Designing an antibody Fv against a Bacillota helix-turn-helix protein

The target is a helix-turn-helix protein from Bacillota, whose residues are written without a prefix: MNKNYIQIIRELREDNDYTQQQIAEKLGTSQTMYARYERGASELPIRHLIALSKLYGVSTDYILGLSKSK

The starting Fv, with its heavy (H:) and light (L:) chains each numbered sequentially: VH: QVQLQQSGAEVKKPGESLKISCKGSGYTFTKYAIGWVRQMPGKGLEWMGIIFPDDSDTRYSPSFQGQVTISADKSISTAYMQWSSLKASDTAMYYCARAKYRRIEGGFLFFSNKNLIWGQGTMVTVSS VL: DIQMTQSPSTLSASVGDRVTITCRASQSVGANVAWYQQKPGKAPKLLIYQADFLQSGVPSRFSGSESGTEFTLTISSLQPDDFATYYCQQFYDLPLTFGQGTKLEIK

Every structure and binding outcome here comes from prediction, and none from measurement.

1. The first mutant combines H:K100R and H:R102N in CDR-H3. Binding-wise, it is predicted to be severely impaired relative to the starting design, which serves as the reference. In that design H:K100 forms a salt bridge with the target's D17, while H:R102 lies against E11 and D15 and pairs with both, despite the nearby positive charge of K3. The mutant cannot be placed reliably on the target. Removing a positive charge from this acidic patch is a plausible cause, but the two mutations cannot be judged separately here.

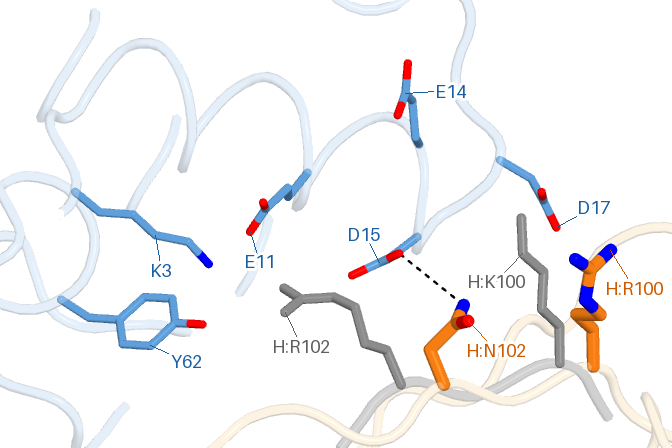
H:K100R and H:R102N near target E11, D15 and D17, with old side chains in gray, new ones in orange and target residues in blue. These views use one predicted model apiece and draw its polar contacts as dashes; the text goes by what most predictions agree on, which may be fewer bonds.

2. Incorporating L:A31I in CDR-L1 is expected to reduce affinity sharply. L:A31 makes a backbone-to-backbone hydrogen bond with the helical target residue L55, which requires the two chains to approach closely. With isoleucine, no dependable binding arrangement emerges. Its bulky, branched side chain may simply not fit where a methyl group does, and alanine stays.

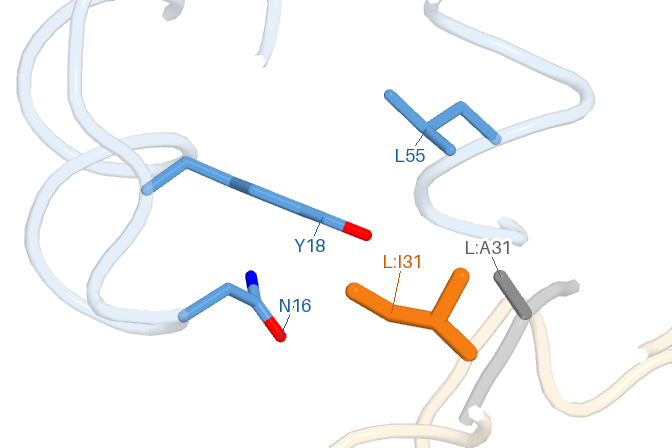
L:A31I with target N16, Y18 and L55.

3. In the modelled complex, the H:F108Y mutant binds about as favorably as the reference. This CDR-H3 phenylalanine rests against S69 and K70 at the target's C-terminal end. Tyrosine preserves that packing and adds a hydrogen bond to S69. A new hydrogen bond often does little more than replace one with water, which may be why it brings no clear gain. The reference is unchanged.

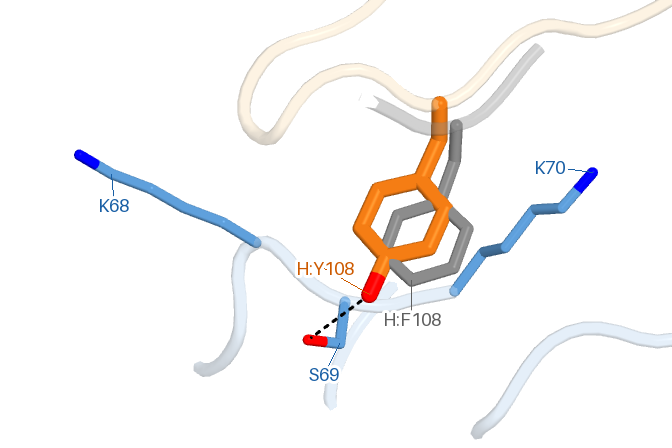
H:F108Y beside target K68, S69 and K70.

4. Now H:F108Y is paired with the framework mutation L:Y49M. Per the model, the pair probably boosts affinity for the target. H:Y108 again contacts S69 and K70, while L:M49 gives up the tyrosine's hydrogen bond to Q22 and finds no lasting contact of its own. Since H:F108Y alone is neutral, the gain points to L:Y49M, by itself or through the combination, although the contacts do not explain it. Both mutations enter the reference.

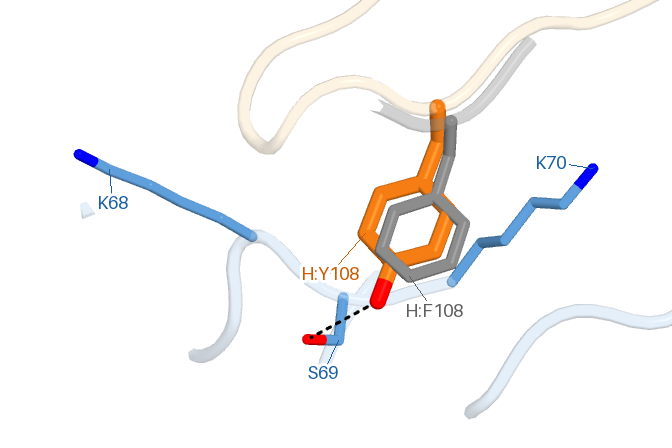
H:F108Y, one mutation of the pair, with target K68, S69 and K70.

5. Our model suggests that L:N32L in CDR-L1 greatly hinders recognition of the target. In the current reference, L:N32 only grazes N16 and Y56, yet the leucine mutant has no convincing bound position. The exchange replaces a polar amide with a hydrocarbon of similar size. Such faint contacts do not account for so large a loss, and the mutation is set aside.

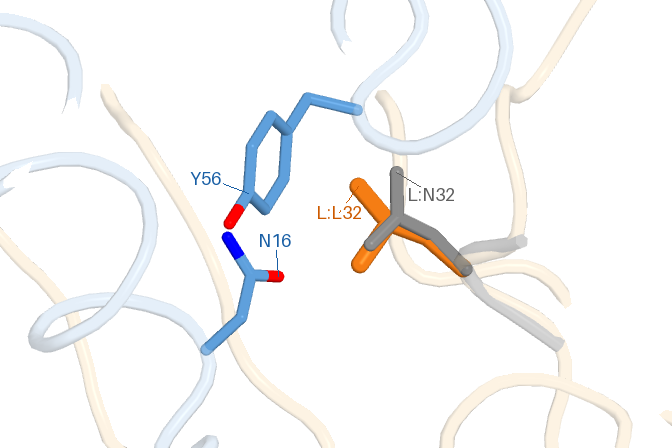
L:N32L overlaid on the earlier design's pose, with target N16 and Y56.

6. H:K100R is next made alone, and in terms of predicted binding this mutant is impaired. The reference lysine forms a salt bridge with D17 and also donates a hydrogen bond to the backbone of E14. Arginine retains only the salt bridge. Because the charge is the same, shape is the likely issue: the broad, flat guanidinium group may fit less well than lysine's compact tip. Lysine is kept.

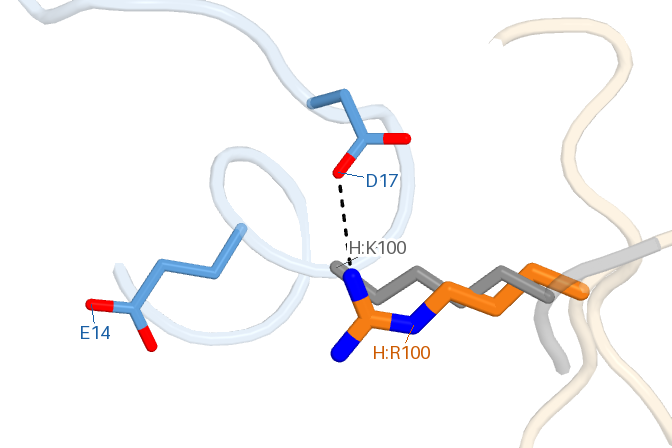
H:K100R with target E14 and D17.

7. Introducing H:Y108R and H:L109V together in CDR-H3 is predicted to cut affinity steeply. In the reference, H:Y108 lies against S69 and K70 and hydrogen-bonds to S69, while the backbone of H:L109 bonds to K70. The mutant yields no trustworthy complex. Arginine could be repelled by the target's terminal lysines, and the shorter, branched valine could disturb the loop, but neither effect is isolated. Both mutations are dropped.

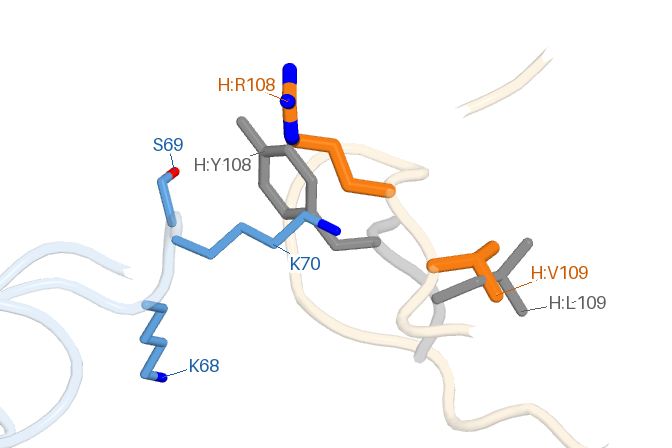
H:Y108R and H:L109V near target K68, S69 and K70.

8. Modelled with the target, the H:S112D mutant binds far less favorably than the reference. This CDR-H3 serine hydrogen-bonds to D17, in a stretch that also contains the acidic E14 and D15. No reliable bound structure is obtained with aspartate. The natural inference is repulsion, since a small neutral hydrogen-bond donor becomes a carboxylate facing other carboxylates. The reference stands.

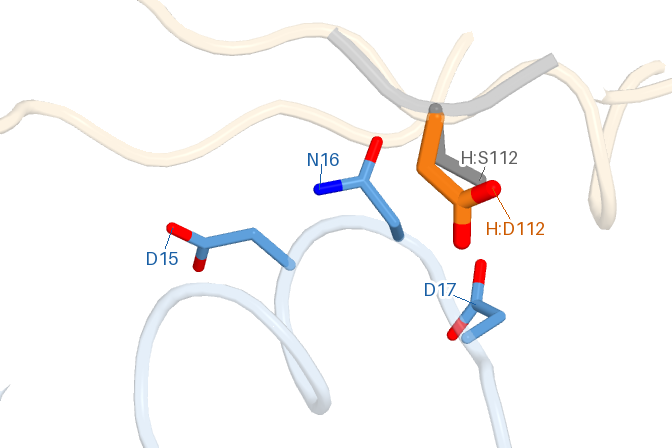
H:S112D overlaid on the earlier design's pose, with target D15, N16 and D17.

9. According to the model, H:A99G at the base of CDR-H3 probably raises affinity. Neither alanine nor glycine makes steady contact with the target, but the loop's other contacts shift. H:K100 leaves E14 and D17 to lie against D15 and form a salt bridge with it. H:R102 stops packing against D15, and H:I104 gains contact with K70. Glycine permits more backbone conformations than alanine, so it may let the loop settle more comfortably. H:A99G joins the reference.

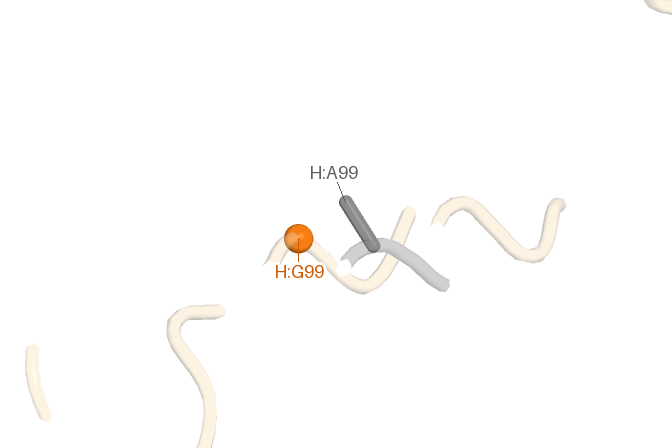
H:A99G, with no target residue close enough to be drawn.

10. The model indicates that L:G30E in CDR-L1 strongly hinders recognition. The glycine lightly brushes K54, L55 and G57. Glutamate presses against G57 and forms no salt bridge with K54. Its neighbors lose their hydrogen bonds to the target backbone, L:A31 with L55 and L:N32 with Y56. New contacts from H:L109 to V58 and from H:N115 to D17 do not compensate. A long, charged side chain seems to displace this closely fitted loop, so glycine remains.

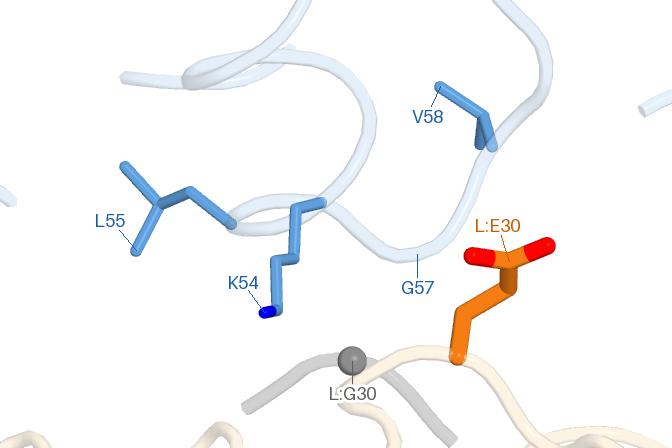
L:G30E with target K54, L55, G57 and V58.

11. With H:L109W and H:F111R together in CDR-H3, computed binding is heavily impaired. H:L109 now sits against Y62 and K70, and H:F111 against D15 and N16. The double mutant finds no well-defined position on the target. Tryptophan may be too large for the leucine's place, or arginine may fail to replace the phenyl ring's packing even with an acidic residue nearby. Either or both could be responsible, and neither is retained.

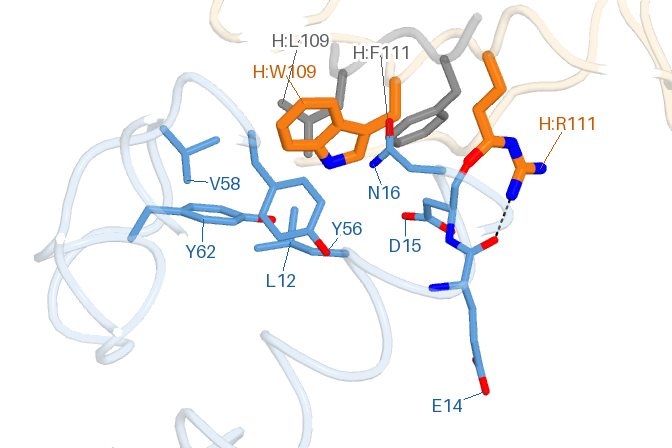
H:L109W and H:F111R among target residues including D15, N16, V58 and Y62.

12. Incorporating L:N32L into the present reference is predicted to boost affinity. Here the asparagine hydrogen-bonds to the backbone of Y56, and leucine trades that bond for packing against Y56 and G57. The bond between L:A31 and L55 is also lost. Meanwhile H:L109 gains contact with V58, H:N113 with N16 and H:N115 with D17, and H:R102 is no longer close to the positive K3. The same mutation is very damaging in mutant 5, which differs from this one only by lacking H:A99G. The rearranged heavy-chain loop presumably allows a fit in which leucine is useful, so a mutation's value depends on its background. L:N32L is carried forward.

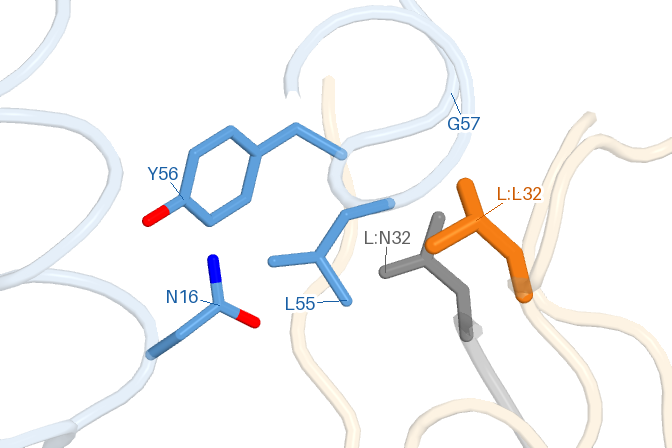
L:N32L with target N16, L55, Y56 and G57.

13. In the computed complex, the L:Y92R mutant binds roughly as favorably as the reference. This CDR-L3 tyrosine lies against G57 and K70, and its backbone hydrogen-bonds to K70. Arginine keeps that bond and replaces the packing with a hydrogen bond to the G57 backbone, but brings a positive charge close to K70. Elsewhere, L:D93 gains a salt bridge with K70, and H:E105 loses its backbone bond with K68. Gains and losses appear to cancel, and tyrosine stays.

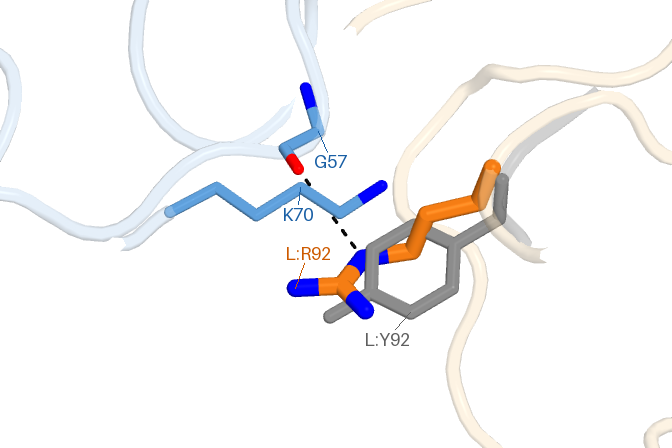
L:Y92R with target G57 and K70.

14. Per the model, H:K100D probably lowers affinity by a wide margin. The lysine lies along D15 and forms a salt bridge with it, whereas the aspartate mutant cannot be positioned with any certainty. Shortening the side chain and reversing its charge would turn attraction into repulsion. Together with the milder loss for arginine, this suggests that the site prefers both lysine's charge and its shape. The mutation is discarded.

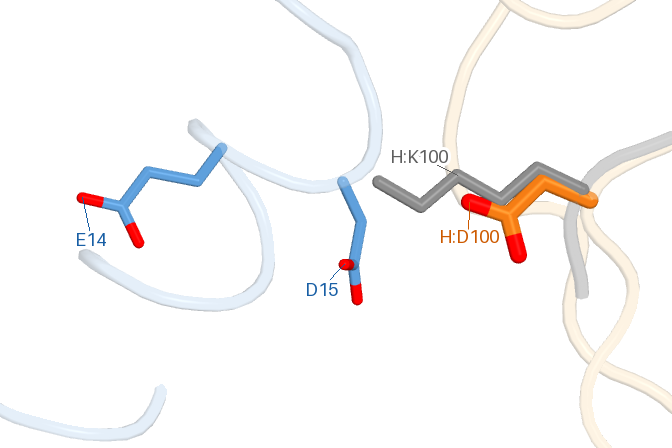
H:K100D overlaid on the earlier design's pose, with target E14 and D15.

15. Our model suggests that H:S112G enhances recognition of the target. By this stage the serine has no persistent target contact, and glycine only skims N16. The neighboring H:N113 exchanges its bond to the D15 backbone and its packing against N16 for a hydrogen bond to Y18. H:R102 gains a hydrogen bond to Y62, and H:E105 now rests against S69 instead of bonding to it through its backbone. As with H:A99G, added backbone freedom may help other residues find their partners. This mutant becomes the reference.

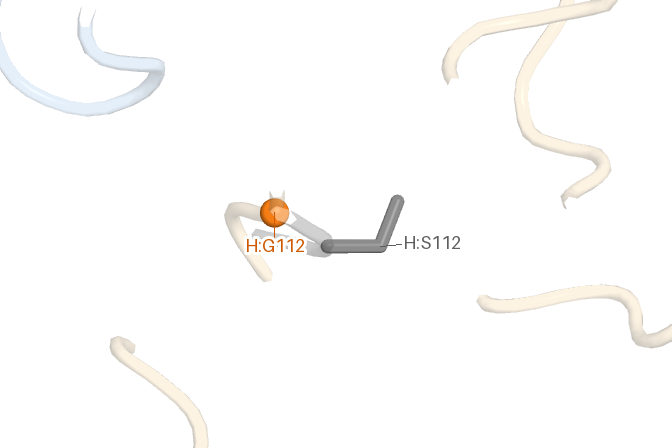
H:S112G, with no target residue near enough to be drawn.

The best design overall is mutant 15, carrying H:A99G, H:F108Y, H:S112G, L:N32L and L:Y49M. It is predicted to bind far better than the starting design, and its interface is modelled with confidence.

Its sequence: VH: QVQLQQSGAEVKKPGESLKISCKGSGYTFTKYAIGWVRQMPGKGLEWMGIIFPDDSDTRYSPSFQGQVTISADKSISTAYMQWSSLKASDTAMYYCARGKYRRIEGGYLFFGNKNLIWGQGTMVTVSS VL: DIQMTQSPSTLSASVGDRVTITCRASQSVGALVAWYQQKPGKAPKLLIMQADFLQSGVPSRFSGSESGTEFTLTISSLQPDDFATYYCQQFYDLPLTFGQGTKLEIK

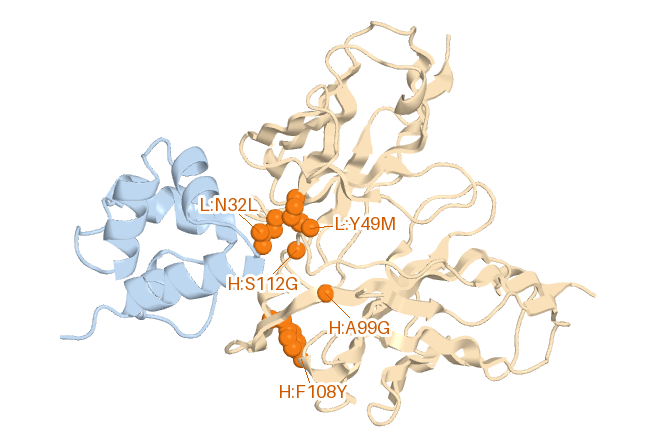
The whole final complex, with the target in pale blue, the binder in pale orange and side chains that differ from the start as orange spheres.

The predictions favor a binder whose CDR-H3 brings positive charge to the target's acidic patch. H:K100 and H:R102 both pair with D15, and lysine is preferred to arginine at H:100. Beside them, H:F111 covers D15 and N16, H:K114 lies against D17, and H:N113 and H:N115 supply amide hydrogen bonds. The aliphatic H:I104 and H:L109 pack against Y62 and K70, while H:E105, H:Y108 and L:Y92 hold the target's tail through their backbones. Either phenylalanine or tyrosine serves at H:108. Glycine is favored at H:99 and H:112, apparently for what it lets the rest of the loop do.

In the light chain, the predictions favor small residues at L:30 and L:31, close to the target backbone from K54 to G57. Leucine is favored at L:32, but only in the background containing H:G99, and methionine at L:49 in the company of H:Y108. The final model also places L:Q50 and L:F53 against Y18 and L55, and pairs the acidic L:D52 and L:E66 with K26 and K54, though no mutant tests these positions. The changes predicted to be worth avoiding are acidic residues at H:100 or H:112, bulk at L:30 or L:31, and the paired mutations that put arginine in place of the aromatic ring at H:108 or H:111 while resizing H:L109.